# Designing a minibinder for Antigen 84

The target is Antigen 84 from Cnuibacter physcomitrellae.

Target sequence: MTAEEVASARFTTTSFRAGYDTEDVDAFLADCVETLRWREGSARPEAPVTAKQVVDTRFGQTKFRAGYDQDEVDDLLDRVAATLHDAESVSDADGPSAGSAS

Starting binder sequence: SRRTKIFLKMLKIMRKIRREPALSEEEVEEYEEQIEELEEEAGEDEELREWFLRLIKLLKKKRKKSQ

Here is the predicted structure of the unmutated complex.
Amino acid sequence: MTAEEVASARFTTTSFRAGYDTEDVDAFLADCVETLRWREGSARPEAPVTAKQVVDTRFGQTKFRAGYDQDEVDDLLDRVAATLHDAESVSDADGPSAGSAS
Amino acid sequence: SRRTKIFLKMLKIMRKIRREPALSEEEVEEYEEQIEELEEEAGEDEELREWFLRLIKLLKKKRKKSQ
């Protein structure tokens, strides 16, 4: 999955069920896009997002207003996590590791 | 890639489990079977093993108390 695909992603908004808080999702996806762009050869962000962080991230749920469809957001995030997981596995094996065990 | 496909399947299972407030014993058994099949497909991948351990831990947390 590419940074451009994440940046252009659109989600159905919920009307009759809980969704994810749109501001929370938008903010996190922006961080994911920056990290994906770095993995694609662009400038490194100050705090790159890890696959573990993508999996562990939770968003506020909307009950009294529209939010993003949870299934659609989760599907996208799973693809982001998988992409980051692959990059971390290959790049970390060959990259500098002076400060980390492994 | 093959690792990526296995990881995606595992994440889908994890998110389904996470969304449930509690799981019945039958649901736990069904998820355990799905996880076992996926572990066989993954083989001895150490990075996937960490994720499987987290998934199993989550599954245990979601188990309904015996009624």

All structures and binding effects described here are computed, not measured.

## The face of the first helix

Trial 1. Binder Leu11 rests against target Val55 and Asp78, while binder Arg18 and Glu47 hydrogen-bond to the target's Val55 backbone and Ser89, respectively. What follows from Leu11 to Val, Arg18 to Gln and Glu47 to Asp?

Prediction: Modelled binding is stronger, and this becomes the baseline. Val11 keeps its partners, Gln18 adds a backbone hydrogen bond to target Arg58, and Asp47 only grazes the target. Removing positive charge near Arg58 may help, though no mutation is isolated.

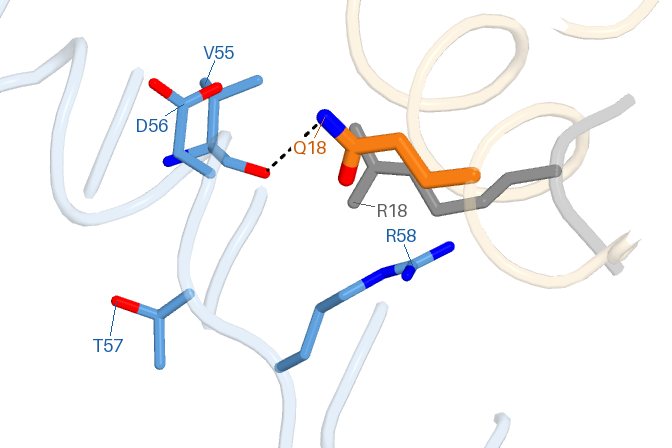
Arg18 to Gln beside target Val55 to Arg58, with the old side chain gray, the new orange and the target blue. Only one of the repeated predictions is pictured each time, with dashes for its possible hydrogen bonds; the text goes by what most predictions agree on, which may be fewer bonds.

Trial 2. Binder Arg19 hydrogen-bonds to target Gln70 and forms salt bridges with Asp71 and Asp74. Binder Glu20 has no steady partner, and Arg54 pairs with target Asp56. How do Arg19 to Glu, Glu20 to Pro and Arg54 to Lys fare?

Prediction: A large loss, with no reliable bound structure. Glutamate facing aspartates is a plausible cause.

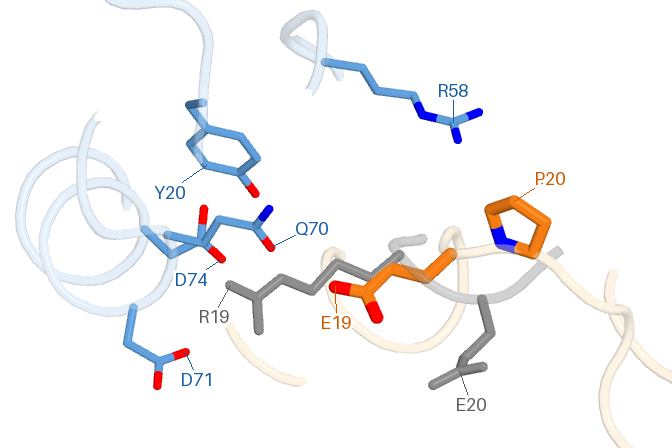
Arg19 to Glu and Glu20 to Pro near target Gln70, Asp71 and Asp74.

Trial 3. Binder Phe7 lies against target Ala81, Ala82 and His85, binder Leu8 against Asp78, and binder Val11 against Val55 and Asp78. What about Phe7 to Arg, Leu8 to Ile and Val11 to Leu?

Prediction: The interaction gets much weaker in the model, and placement becomes uncertain. Charged arginine probably suits the alanine patch poorly.

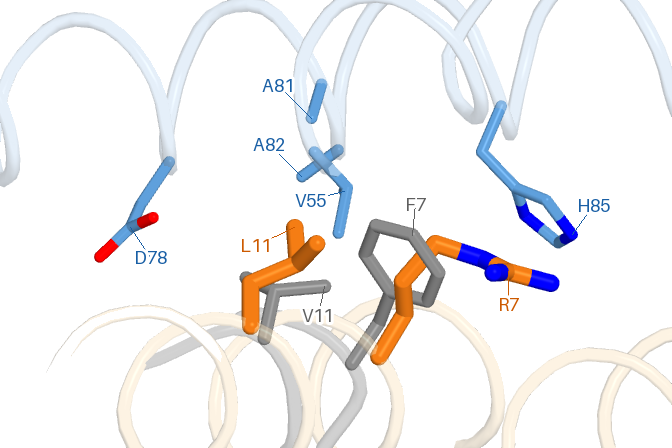
Phe7 to Arg and Val11 to Leu with target Val55, Asp78, Ala81, Ala82 and His85.

Trial 4. Binder Arg15 touches target Asp74 and Leu77, hydrogen-bonds to the Val54 backbone and pairs with Asp78. Binder Arg19 pairs with target Asp71 and Asp74. What do Arg15 to Tyr and Arg19 to Gln do?

Prediction: The variant is far inferior by the score and cannot be placed dependably. Neutral side chains likely leave the acidic patch without its charge partners.

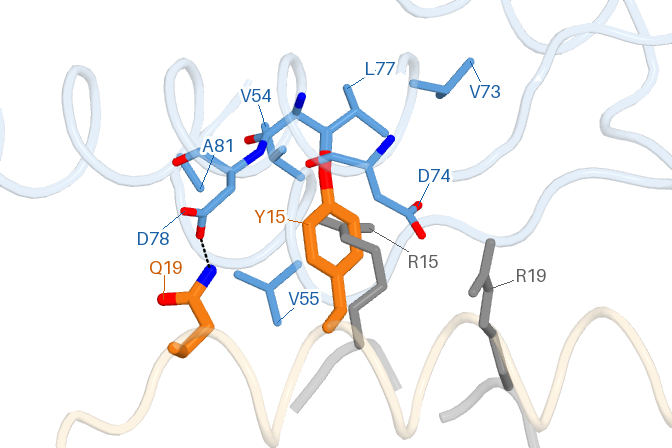
Arg15 to Tyr and Arg19 to Gln near target Val54, Asp74, Leu77 and Asp78.

Trial 5. Binder Leu8 touches target Asp78, binder Lys12 pairs with Asp75, and binder Gln18 hydrogen-bonds to Val55 and Arg58. What comes of Leu8 to Val, Lys12 to Glu and Gln18 to Glu?

Prediction: A large predicted loss, with no trustworthy docking. Added negative charge may be repelled by the nearby target aspartates.

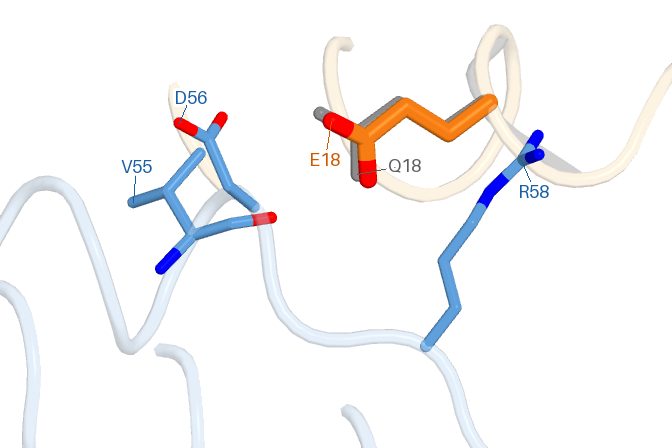
Gln18 to Glu, overlaid on the earlier pose, beside target Val55, Asp56 and Arg58.

## The alanine patch and the aspartates

Trial 6. Binder Phe7 covers target Ala81, Ala82 and His85. Binder Arg54, on the third helix, touches target Lys52 despite their like charge and pairs with Asp56. What is the effect of Phe7 to Leu with Arg54 to Tyr?

Prediction: Computed binding is far weaker, and the arrangement is unresolved. Losing the broad ring, the salt bridge or both could be responsible.

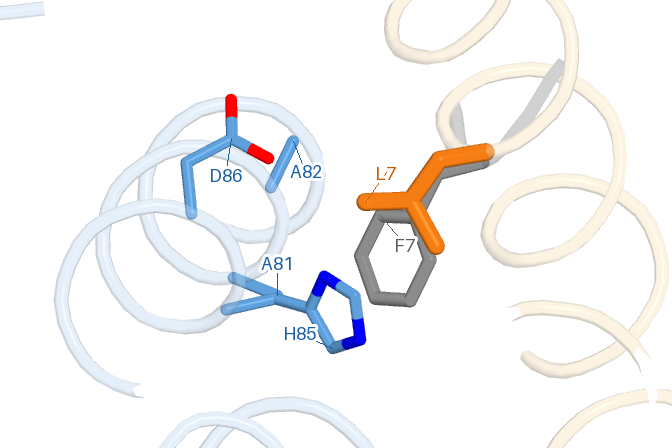
Phe7 to Leu beside target Ala81, Ala82, His85 and Asp86.

Trial 7. Binder Lys12, Arg15 and Arg19 form salt bridges along target Asp71, Asp74, Asp75 and Asp78. How does the binder respond to Lys12 to Arg, Arg15 to Tyr and Arg19 to Glu?

Prediction: It is far inferior by the score, with no settled position. Arg12 preserves a charge, but presumably cannot offset those removed or reversed.

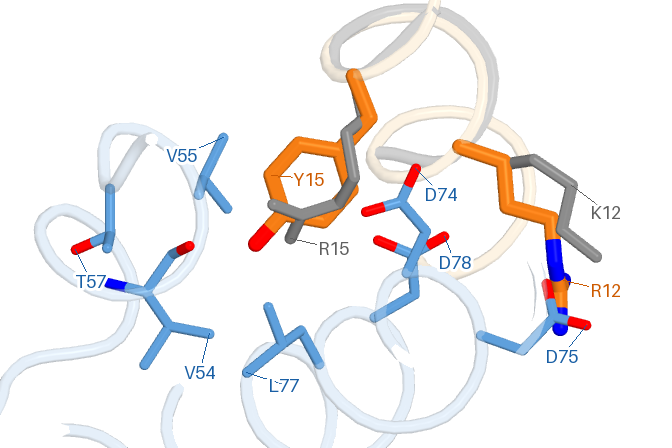
Arg15 to Tyr and Lys12 to Arg, overlaid on the earlier pose, near target Asp74, Asp75 and Asp78.

Trial 8. Binder Lys12 pairs with target Asp75, and binder Arg19 with Asp71 and Asp74. Where do Lys12 to Asn and Arg19 to Phe lead?

Prediction: To a predicted loss and an uncertain complex. Neither replacement can form a salt bridge, and phenylalanine seems ill suited to such polar neighbours.

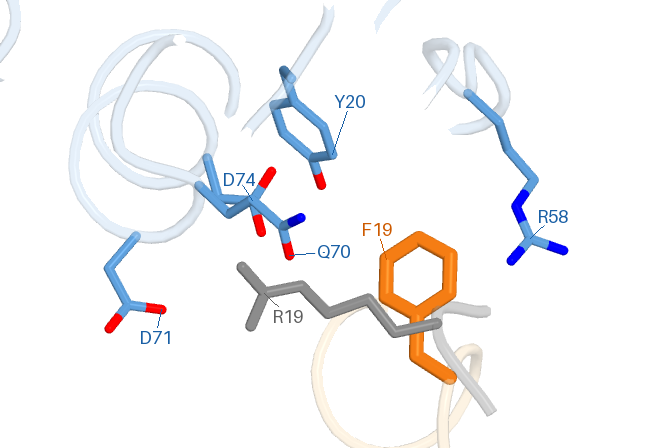
Arg19 to Phe near target Gln70, Asp71 and Asp74.

## Around Val55 and Asp78

Trial 9. Binder Met14 leans on target Val55, while binder Lys16 has no steady contact. What happens with Met14 to His and Lys16 to Arg?

Prediction: The modelled interaction gets stronger, and both mutations join the baseline. His14 still meets Val55 and Arg16 has no steady partner, so the contacts do not explain the gain.

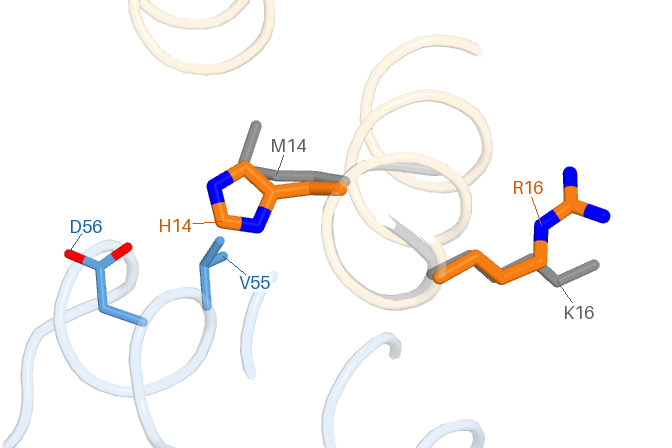
Met14 to His and Lys16 to Arg with target Val55 and Asp56.

Trial 10. Binder Leu8 now touches target Asp78, Arg79 and Ala82, and binder Arg63 makes no lasting contact. What results from Leu8 to Lys and Arg63 to Lys?

Prediction: A predicted gain, and both are kept. Lys8 touches Ala82, while Lys63 stays free. Binder Arg15 trades its Asp78 salt bridge for one with Asp74 and adds hydrogen bonds to the target's Val55 and Thr57 backbone, though binder Arg19 loses its bond to Gln70. This repositioning may underlie the gain.

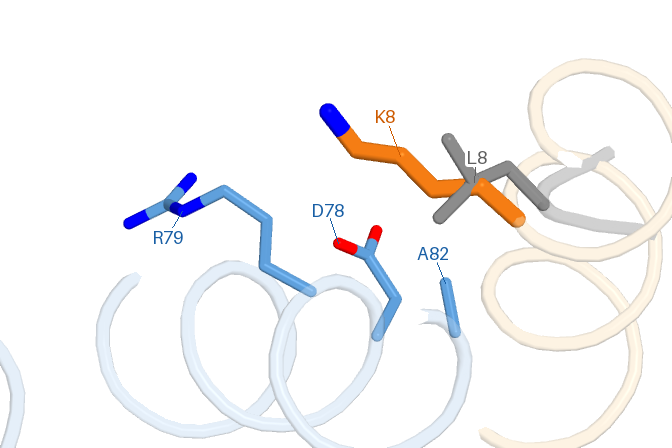
Leu8 to Lys beside target Asp78, Arg79 and Ala82.

Trial 11. Binder Arg3 brushes target His85 and Ser89. Binder Arg15 pairs with target Asp74 and hydrogen-bonds to the Val54, Val55 and Thr57 backbone. How do Arg3 to Leu and Arg15 to Phe compare with the baseline?

Prediction: Predicted binding is much weaker, without a credible bound arrangement. Phenylalanine offers neither charge nor side-chain hydrogen bonds, making position 15 the likelier cause.

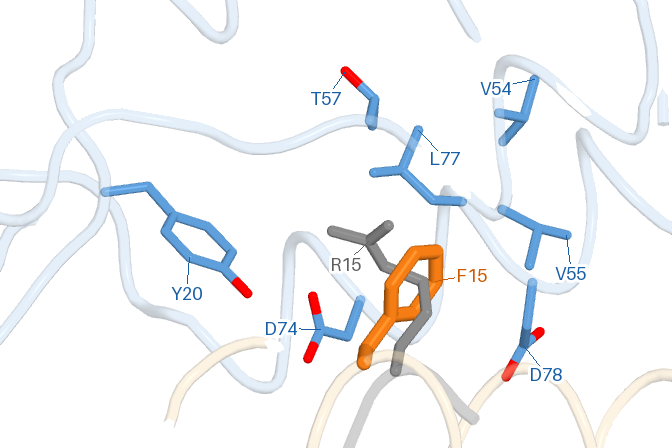
Arg15 to Phe among target Val54, Val55, Thr57, Asp74 and Leu77.

Trial 12. Binder Phe7 sits on target Ala81, Ala82 and His85. Binder Gln18 hydrogen-bonds to the target's Val55 backbone and touches Asp56 and Arg58. What do Phe7 to Asn and Gln18 to Arg bring?

Prediction: A large loss, with the binder's location in doubt. Asparagine probably covers the alanines poorly, and arginine may repel Arg58.

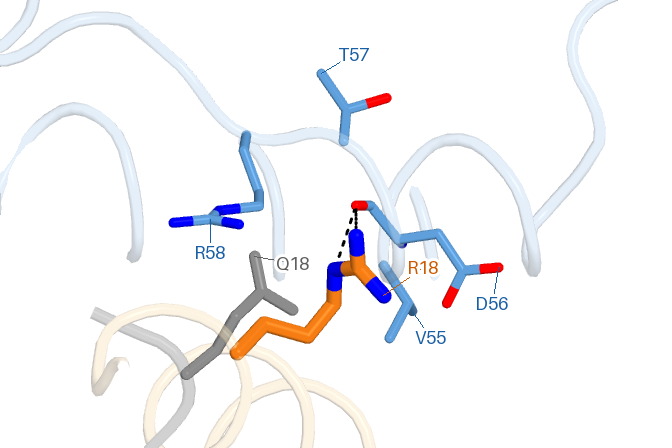
Gln18 to Arg beside target Val55, Asp56, Thr57 and Arg58.

## The acidic helix and the Arg58 loop

Trial 13. Binder Lys12 pairs with target Asp75 and Asp78, while binder Pro21 and Leu59 lack steady contacts. What follows from Lys12 to His, Pro21 to Glu and Leu59 to Phe?

Prediction: The variant is superior by the score and becomes the baseline. His12 hydrogen-bonds to Asp78, and binder Arg19 gains a backbone hydrogen bond to target Gln61. Glu21 and Phe59 have no steady partners but may contribute indirectly. A salt bridge at position 12 appears dispensable.

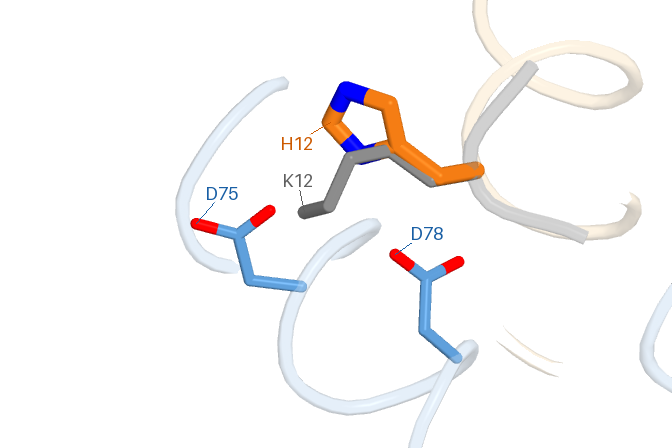
Lys12 to His beside target Asp75 and Asp78.

Trial 14. Binder His12 hydrogen-bonds to target Asp78, and in this baseline binder Arg16 pairs with Asp71. What about His12 to Gln and Arg16 to Gln?

Prediction: The modelled interaction gets weaker. Gln12 only skims Asp78, Gln16 has no partner, and binder Lys8 loses contact with Asp78. The looser hold on the aspartates probably accounts for this.

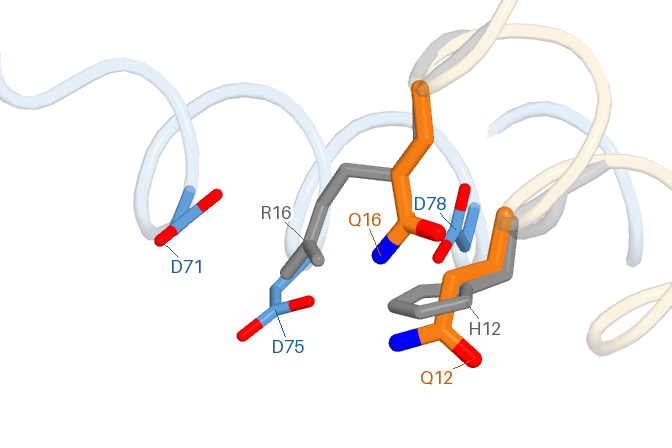
His12 to Gln and Arg16 to Gln with target Asp71, Asp75 and Asp78.

Trial 15. Binder Val11 fits against target Val55, Asp78 and Ala81. Binder Gln18 bonds to the target's Val55 backbone, and binder Arg54 pairs with Asp56. How do Val11 to Ile, Gln18 to Asp and Arg54 to Glu fare?

Prediction: A large predicted loss. Asp18 pairs with target Arg58 but lacks the Val55 bond, Ile11 leaves Ala81, and Glu54 loses Asp56. Binder Arg15 regains its Asp78 salt bridge but releases the Val55 and Thr57 backbone. The new charge pairs apparently cannot compensate.

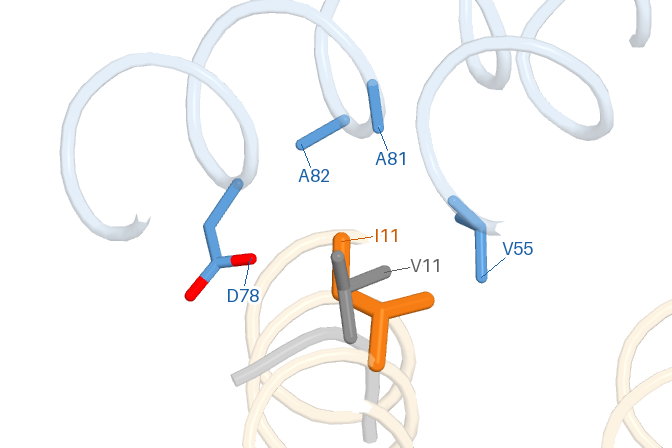
Val11 to Ile among target Val55, Asp78, Ala81 and Ala82.

Trial 16. Binder His12 hydrogen-bonds to target Asp78, and binder Gln18 to the Val55 backbone. What happens with His12 to Lys and Gln18 to Arg?

Prediction: Computed binding is much weaker. Lys12 pairs with target Asp75 instead, and Arg18 bonds to the Asp56 backbone, close to the like-charged Arg58. That repulsion and the lost hydrogen bonds may outweigh new contacts from binder His14 to Asp56 and from binder Glu20 and Glu21 to Gln61.

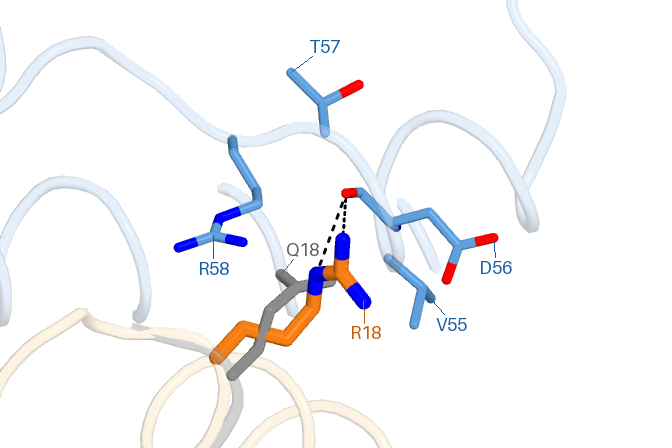
Gln18 to Arg near target Val55, Asp56, Thr57 and Arg58.

## The whole interface

The best design comes from trial 13 and carries the mutations of trials 1, 9, 10 and 13. It is far superior to the start by the score, with a confidently predicted interface.

Final binder sequence: SRRTKIFKKMVHIHRRIQREEALSEEEVEEYEEQIEELEEEAGEDEDLREWFLRLIKLFKKKKKKSQ

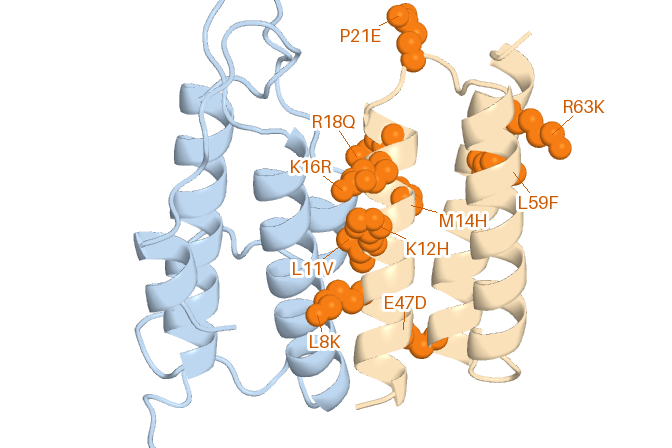
The final complex, with the target pale blue, the binder pale orange and side chains that differ from the start as orange spheres.

Mutations always came in groups, so preferences at single positions are inferences. The predictions favor a binder whose first helix presents Arg15 and Arg19 to target Asp71 and Asp74, with Arg15 also reaching the Val54, Val55 and Thr57 backbone. They favor Phe7 over the target's alanines and His85, a compact Val11 beside Val55, His12 bonding to Asp78, and neutral Gln18 next to Arg58. Binder Lys8, His14 and Arg16 are also part of the favored interface.

On the binder's third helix, Arg54 pairs with target Asp56. Binder Trp51, never varied, rests on target Ala51, Lys52, Val55 and His85.

The predictions disfavor aromatic side chains at binder position 15, loss of positive charge at 19, either charge at 18, larger side chains at 11, and the replacements tried for Phe7 and Arg54.